User: The target is a response regulatory domain-containing protein from the Bacteroidota/Chlorobiota group: MKKLLIVDDEKDYLNSLVVSLRKKFDITFATNYSSALGELQKGVDIALIDIRLVKNDEKNIDGLKILEWIKMNKPEISAFIMSSYTEFSYAEHALNLGAKHFFKKPIDIISLTAILQEKG

The starting antibody Fv is: VH: QVQLQQPGAELVKPGASVKLSCKASGYTFTQFPIHWVKQRPGHGLEWIGEIWPRFDNDNYNEKIQKKATLTADKSSSTAFMQLSSLTSEDSAVYYCARLNLAAGLDVWGAGTTVTVSS VL: DILLTQSPAILSVSPGERVSFSCRASQSVDTMLHWYQQRTNGSPRLLIKYATQSVSGIPSRFSGSGSGTDFTLSINSVESEDIANYYCQQFYSDGWTFGSGTKLEIK

Predicted structure:
């Protein structure tokens, strides 16, 4: 089973993703920038990363900074972005940084699993 | 060759503002954030903040944010720091440095010496 | 706000001696710590990345060790060109901090 890192500061949503995906992936998780970098350094195959990782901070783009870290340090990791943001510029930034897919929340779990298995 | 060019000196009066430039060359400006670091004579290094030109995203050390405003001009590949309401405590060398996420602050400018005097 | 304490403030050694610089963090920063050298009238120069990793173009006499809260920079045989200030810097938190610095002097 491939190792999947899920990064999201919303713990209930994160837990629901873990429960839904654990049958297909060996899952690790992080809730913020620094713990995400810690897990990435231990080694993963796939990363699913939320853009905003600080609650109530409309300016926060820590997920995109993690994506850039992956591009620079571990480009072999298959990176995916998820976000509640609807602005096209976030999707363009993510794809230009090498994300394999941008998921708009709320995410259909069947579609998510299939895309992670196909592109991950 | 990767370079960050800074003017050598700025002489300013108390209460005035100054805008310090950091011109990048030898790499794609939008691919790396620029960090700013203050050093008073005989003192260590103090992080001021960062600008990410790709995202037009700026962040500051909370202790000094009220002095500095960071911007970037993508067309000229130049980062700027404006310092306002200057006092003698703002007399320092101000460095810009490029962040390489694989390595750290791997390229530094030569620094701009700001002297605040009447 | 993560405080980095460097000790001692001044190291005075003879050429050829081994020297070690200490950096202690007020909380764990994992390996998210870099070391910089700054010679008199010079800009800082990156010496060691991610606590322990070598940097291209830096002499092999420089090495780093540690993780968590306790970090060490070492020079295994000090040369006169190594007269400088040495700073640790953490990038674990959004608020980056530098250590207070250790000045290396040659007797």
């Amino acid at each position: 089973m491939k190792k999947l890192l899920i990064v999201d500061d919303e713990k209930d949503y994160l837990n629901s993703l873990v429960v839904s995906l654990r049958k297909k992936f060996d899952i690790t998780f992080a809730t913020n920038y620094s713990s995400a970098l810690g897990e990435l350094q231990k080694g993963v195959d796939i990363a699913l990363i939320d853009i905003r990782l600080v609650k109530n901070d409309e300016k926060n783009i820590d997920g995109l900074k993690i994506l850039e870290w992956i591009k620079m340090n571990k480009p072999e990791i298959s990176a995916f972005i998820m976000s509640s943001y609807t602005e096209f510029s976030y999707a363009e930034h993510a794809l230009n940084l090498g994300a394999k897919h941008f998921f708009k929340k709320p995410i259909d779990i069947i579609s998510l699993t299939a895309i992670l298995q196909e592109k991950g | 060759q990767v370079q960050l060019q800074q003017p050598g000196a700025e002489l300013v009066k108390p209460g005035a503002s100054v805008k310090l430039s950091c011109k990048a060359s030898g790499y794609t400006f939008t691919q790396f954030p620029i960090h700013w670091v203050k050093q008073r004579p005989g003192h260590g290094l103090e992080w001021i903040g960062e600008i990410w030109p790709r995202f037009d995203n700026d962040n500051y050390n909370e202790k000094i944010q009220k002095k500095a405003t960071l911007t970037a001009d993508k067309s000229s590949s130049t980062a700027f720091m404006q310092l306002s309401s200057l006092t003698s405590e703002d007399s320092a060398v101000y460095y810009c440095a490029r962040l390489n996420l694989a390595a750290g602050l791997d390229v530094w400018g030569a620094g701009t010496t700001v002297t605040v005097s009447s | 706000d993560i405080l980095l304490t460097q000790s001692p403030a001044i190291l005075s050694v003879s050429p050829g001696e081994r020297v070690s610089f200490s950096c202690r963090a007020s909380q764990s920063v994992d390996t998210m710590l870099h070391w910089y050298q700054q010679r008199t009238n010079g800009s800082p120069r990156l010496l060691i990345k991610y606590a322990t990793q070598s940097v291209s173009g830096i002499p092999s006499r420089f090495s780093g060790s540690g993780s968590g809260t306790d970090f060490t920079l070492s020079i295994n045989s000090v040369e006169s060109e190594d007269i400088a200030n040495y700073y640790c810097q953490q990038f674990y938190s959004d608020g980056w901090t530098f250590g207070s610095g250790t000045k290396l002097e040659i007797k």

Where do they meet?

Expert: Mainly on target helices bearing Ser34 to Gln41, Ile61 to Asn73, and His93 and Leu97, plus Lys59 in a loop. Antibody residues are marked VH or VL and numbered sequentially along each chain; unmarked residues are the target's. All structures and outcomes here are model predictions, untested by experiment.

User: The first round is VL Gly95Arg, in CDR-L3, where glycine has no steady target contact. Is it correct to say it outperforms the start?

Expert: Correct, in the predictions, and it becomes the current lead. Arginine makes no steady contact either, but neighbouring VL Asp94 no longer sits near the like-charged Asp62. The benefit may be indirect, through relieved repulsion.

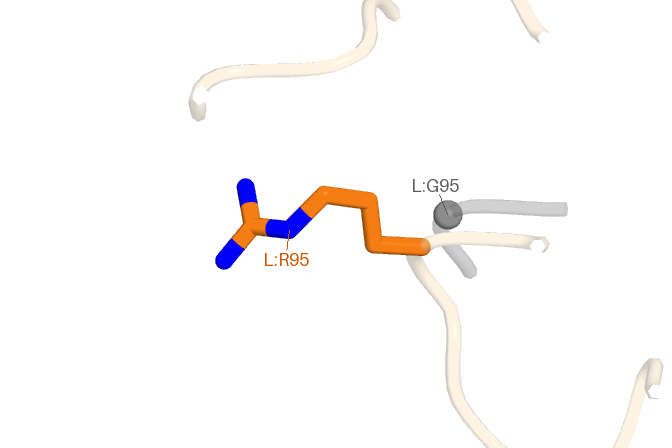
VL Gly95Arg, with no target residue near enough to draw; close-ups show old side chains in gray, new ones in orange and target residues in blue. In every panel, a dashed line is a polar contact in that particular model; only those that persist from model to model count as bonds in the text.

User: VH Leu101, in CDR-H3, rests against Glu68, Trp69 and Met72, and its backbone hydrogen-bonds to Asn73. Would VH Leu101Thr bind weaker or stronger than the current lead?

Expert: Much weaker, by prediction. No reliable binding arrangement emerges. Threonine is probably too short and polar to fill leucine's place.

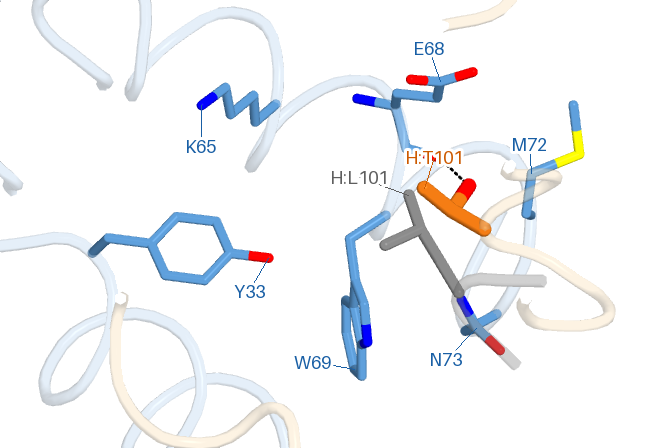
VH Leu101Thr with Lys65, Glu68, Trp69, Met72 and Asn73.

User: VH Phe55, in CDR-H2, lies against Ile61, Leu64, His93 and Leu97. Could VH Phe55Tyr boost affinity?

Expert: Yes, a boost is predicted, and the mutation is carried forward. Tyrosine keeps Ile61, Leu64 and His93, and now packs against and hydrogen-bonds to Glu68. Both it and VH Arg54 lose Leu97. The hydroxyl seems to add a polar anchor while preserving most of the ring's fit.

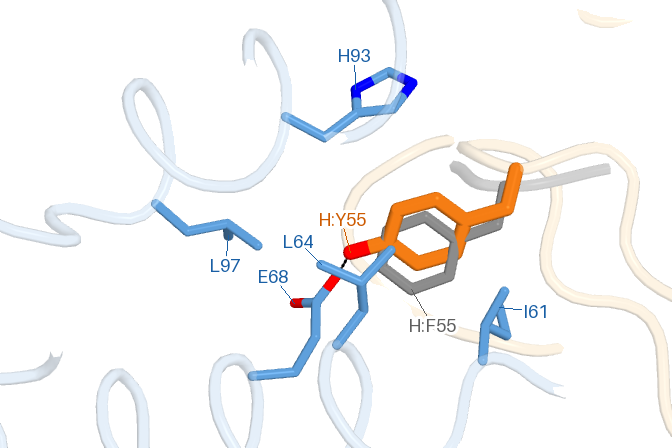
VH Phe55Tyr with Ile61, Leu64, Glu68, His93 and Leu97.

User: VL Asp94, in CDR-L3, now has no steady partner. Does VL Asp94His outperform the current lead?

Expert: No, predicted performance is on par, so aspartate stays. Histidine hydrogen-bonds to Asp62, but an exposed bond may barely repay the cost of displacing water.

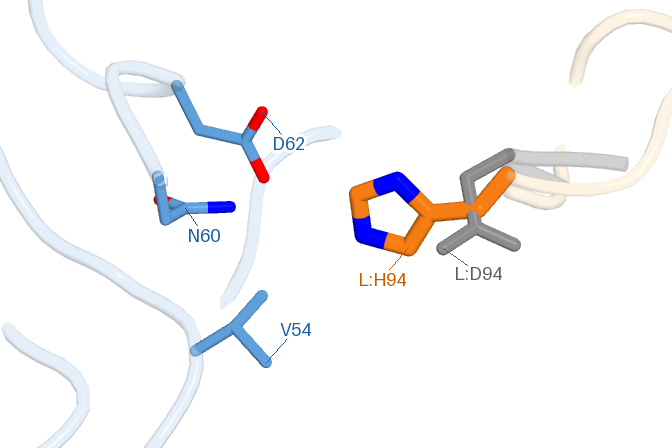
VL Asp94His with Val54, Asn60 and Asp62.

User: VL Tyr50, in CDR-L2, hydrogen-bonds to Trp69. Would VL Tyr50Leu be weaker or stronger?

Expert: Weaker, the model suggests. Leucine only grazes Gln41, and VL Tyr92 trades its packing on Ser34 for a backbone hydrogen bond. Losing the Trp69 bond, which leucine's side chain cannot make, is the likely cost.

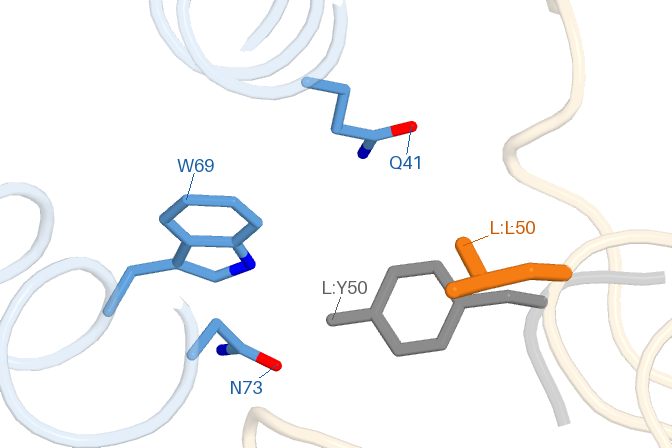
VL Tyr50Leu with Gln41, Trp69 and Asn73.

User: VL Met32, in CDR-L1, now sits against Ser34 and Leu37. Could VL Met32Leu improve binding?

Expert: No, binding is expected to stay level, and methionine remains. Leucine covers the same residues, so a similarly sized hydrophobic group apparently serves as well.

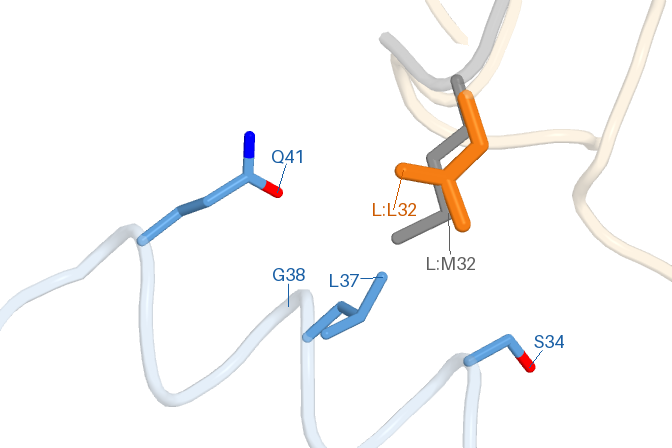
VL Met32Leu with Ser34, Leu37, Gly38 and Gln41.

User: VH Tyr55 contacts Ile61, Leu64 and His93 and bonds to Glu68. Is it correct that VH Tyr55Asn beats the current lead?

Expert: Incorrect; it is predicted to fall far behind, and the model cannot place the antibody with confidence. Asparagine can hydrogen-bond, but presumably lacks the reach and nonpolar surface this patch needs.

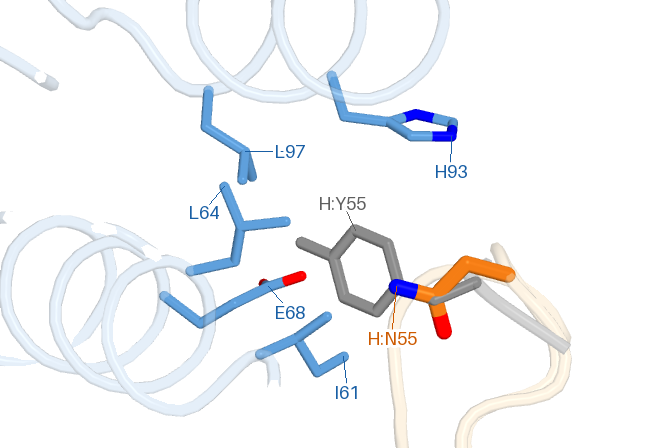
VH Tyr55Asn, laid onto the earlier design's pose, with Ile61, Leu64, Glu68, His93 and Leu97.

User: And replacing that same tyrosine through VH Tyr55Met: weaker or stronger?

Expert: Much weaker, as modelled. Methionine still reaches Ile61, Leu64 and His93 but loses Glu68 altogether. Hydrophobicity alone seems insufficient; the rigid ring and its hydroxyl probably both contribute.

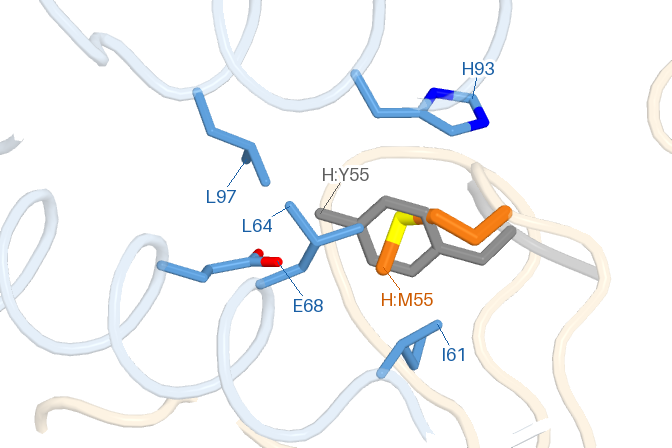
VH Tyr55Met with Ile61, Leu64, Glu68, His93 and Leu97.

User: VL Thr31, in CDR-L1, only brushes Gln41 in the current lead. Could VL Thr31Asn raise affinity?

Expert: Yes, predicted affinity rises, and this becomes the current lead. Asparagine hydrogen-bonds to Gln41, as threonine does in the starting design. Its amide reaches slightly farther, which may make the pairing easier to hold.

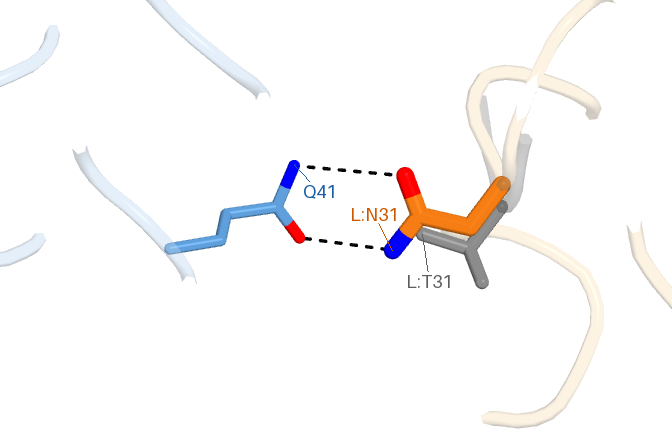
VL Thr31Asn with Gln41.

User: Back to VL Tyr50 and its bond to Trp69. Does VL Tyr50Lys outperform the current lead?

Expert: No, it underperforms badly in the predictions. Lysine bonds to Asn73 instead, and VL Asp94 is again near Asp62. Like leucine, it lacks both the ring and the Trp69 bond, and a new partner apparently cannot compensate.

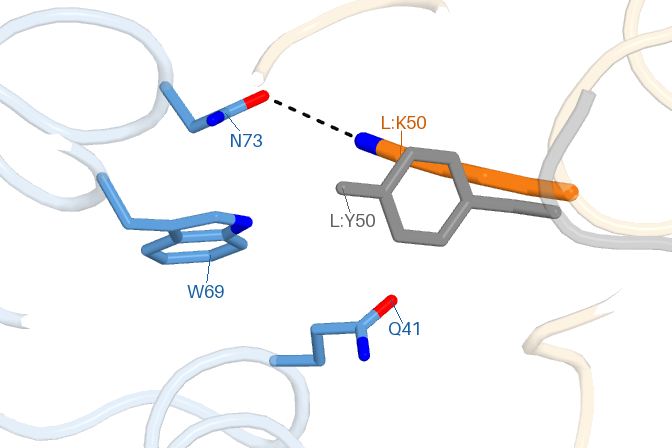
VL Tyr50Lys with Gln41, Trp69 and Asn73.

User: Would VL Met32Ser, replacing the side chain against Ser34 and Leu37, weaken or strengthen binding?

Expert: It is expected to weaken it greatly. Serine holds no lasting contact, and the antibody shifts on the target. Since leucine is tolerated, nonpolar bulk here probably helps seat VL.

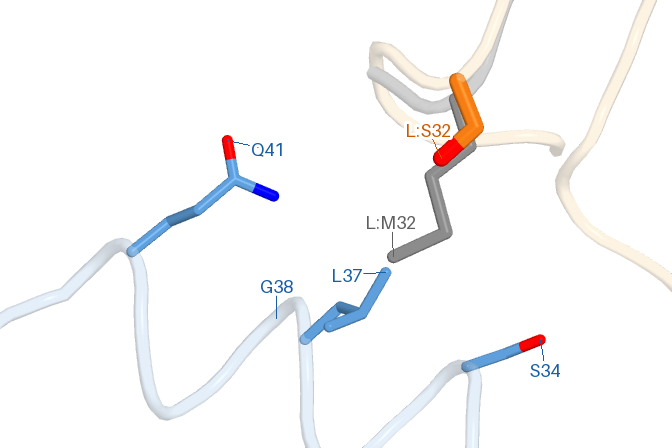
VL Met32Ser with Ser34, Leu37, Gly38 and Gln41.

User: VH Leu101 now lies against Glu68 and Trp69, its backbone still bonded to Asn73. Could VH Leu101Phe boost binding?

Expert: No, a large drop is predicted. Phenylalanine sits against Lys65 and Glu68, losing Trp69 and Asn73. VH Trp52 gains Ile61 and Leu64, and VH Ala102 gains Met72, but VH Tyr55 loses its hold on Glu68. The ring seems too bulky, just as threonine seems too small.

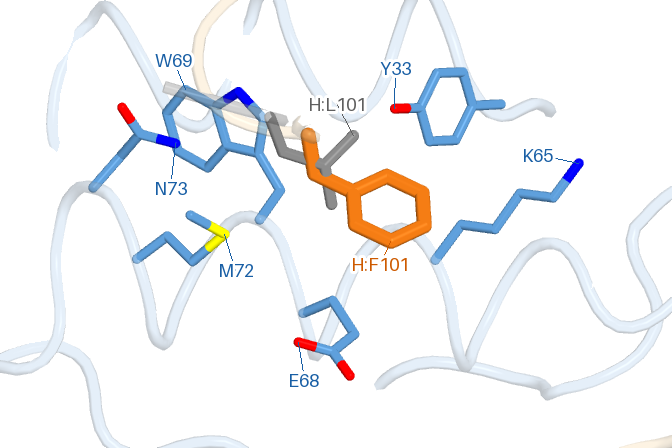
VH Leu101Phe with Lys65, Glu68, Trp69, Met72 and Asn73.

User: VH Asp58, in CDR-H2, holds Lys59 through a salt bridge and a backbone hydrogen bond. Is VH Asp58Leu better than the current lead?

Expert: No, it is computed to be far worse. Leucine keeps no stable contact. It cannot pair with lysine's charge, and that pairing may also be what keeps the backbone bond in place.

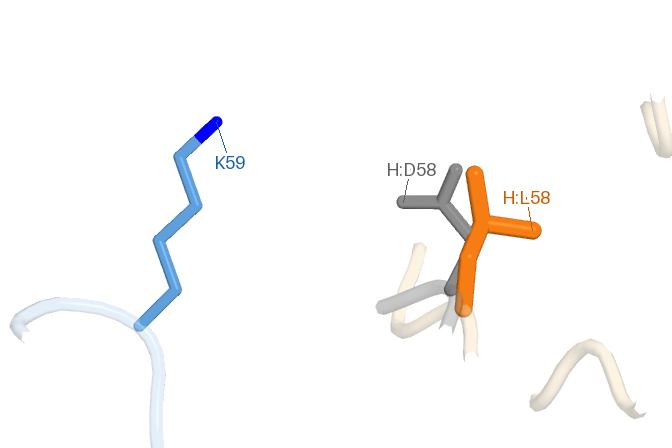
VH Asp58Leu with Lys59.

User: VH Arg54, in CDR-H2, forms a salt bridge with Glu68 and leans on His93. Would VH Arg54Lys be weaker or stronger?

Expert: Probably neither; the predictions are roughly equal, so arginine stays. Lysine keeps both interactions, while VL Tyr50 picks up contact with Gln41. Either long, positive side chain seems adequate.

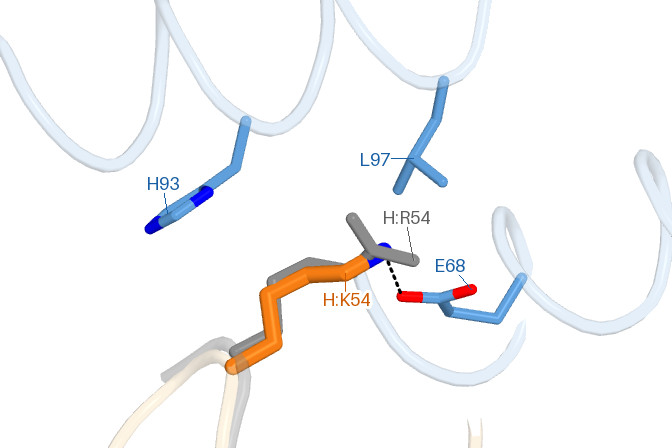
VH Arg54Lys with Glu68, His93 and Leu97.

User: VH Phe32, in CDR-H1, rests on Met72. Could VH Phe32Tyr increase affinity?

Expert: No, modelled affinity stays level, and phenylalanine is retained. Tyrosine rests on Met72 too. Unlike at VH position 55, the added hydroxyl finds no target partner, which may explain the tie.

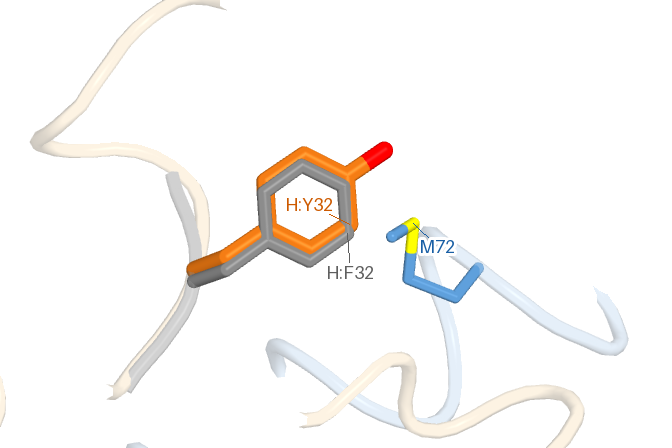
VH Phe32Tyr with Met72.

User: VH Asn100, in CDR-H3, makes only glancing contact with Met72. Is it correct that VH Asn100Gln outperforms the current lead?

Expert: Incorrect; it is predicted to do far worse, with no dependable model of the complex. The contacts don't explain this. Perhaps asparagine shapes the loop that presents VH Leu101.

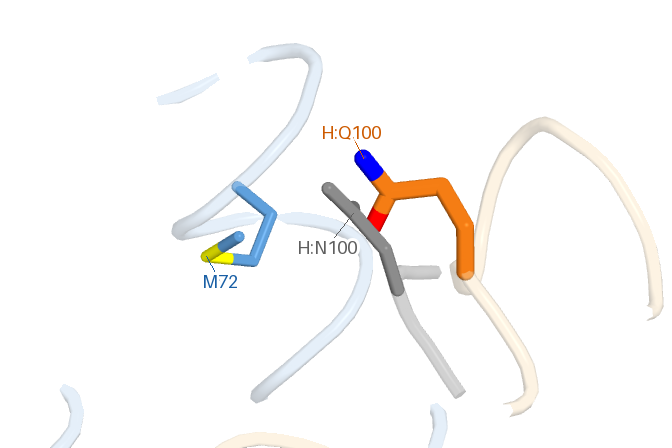
VH Asn100Gln with Met72.

User: VL Tyr92, in CDR-L3, lies against Ser34 and hydrogen-bonds to it through the backbone. Would VL Tyr92His bind weaker or stronger?

Expert: About equally, by prediction, so tyrosine stays. Histidine keeps the packing without the bond, and VH Tyr55 gains contact with Tyr90. A smaller ring appears sufficient beside Ser34.

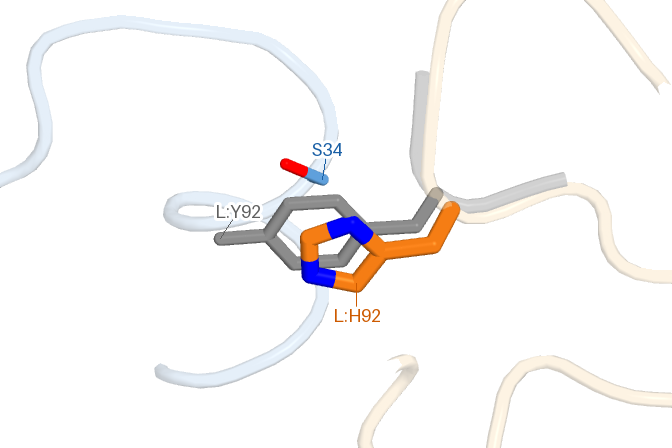
VL Tyr92His with Ser34.

User: Which design comes out best overall?

Expert: The one carrying VL Gly95Arg + VH Phe55Tyr + VL Thr31Asn, predicted to bind far better than the start, with a confidently modelled interface: VH: QVQLQQPGAELVKPGASVKLSCKASGYTFTQFPIHWVKQRPGHGLEWIGEIWPRYDNDNYNEKIQKKATLTADKSSSTAFMQLSSLTSEDSAVYYCARLNLAAGLDVWGAGTTVTVSS VL: DILLTQSPAILSVSPGERVSFSCRASQSVDNMLHWYQQRTNGSPRLLIKYATQSVSGIPSRFSGSGSGTDFTLSINSVESEDIANYYCQQFYSDRWTFGSGTKLEIK

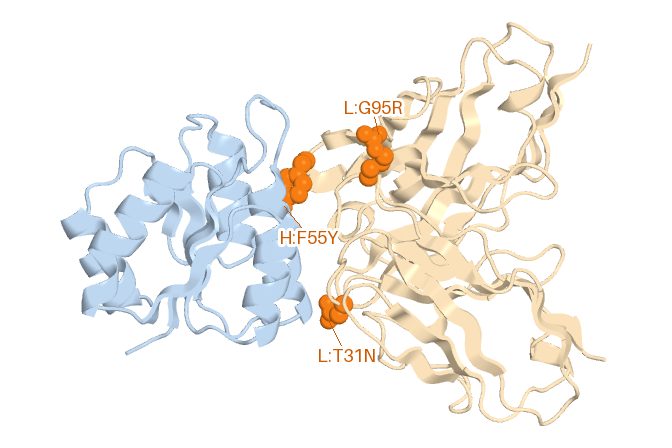
The whole final complex, with the target in pale blue, the antibody in pale orange and side chains that differ from the start as orange spheres.

User: What does this target want from a binder?

Expert: On VH, the predictions favor tyrosine at 55, covering Ile61, Leu64 and His93 while bonding to Glu68; leucine at 101, fitted against Glu68 and Trp69; and asparagine at 100. They also favor complementary charges: aspartate at 58 for Lys59, and arginine or lysine at 54 for Glu68. Phenylalanine or tyrosine at 32 suits Met72. VH Glu50, Trp52 and Asn57 also line the interface, but their importance is untested.

On VL, they favor tyrosine at 50 for Trp69, asparagine at 31 for Gln41, methionine or leucine at 32 for Ser34 and Leu37, and arginine over glycine at 95. Positions 92 and 94 each tolerate histidine.

They argue against removing the rings at VH 55 and VL 50, shrinking or enlarging VH 101, lengthening VH 100, making VL 32 small and polar, or giving up the charge pair with Lys59.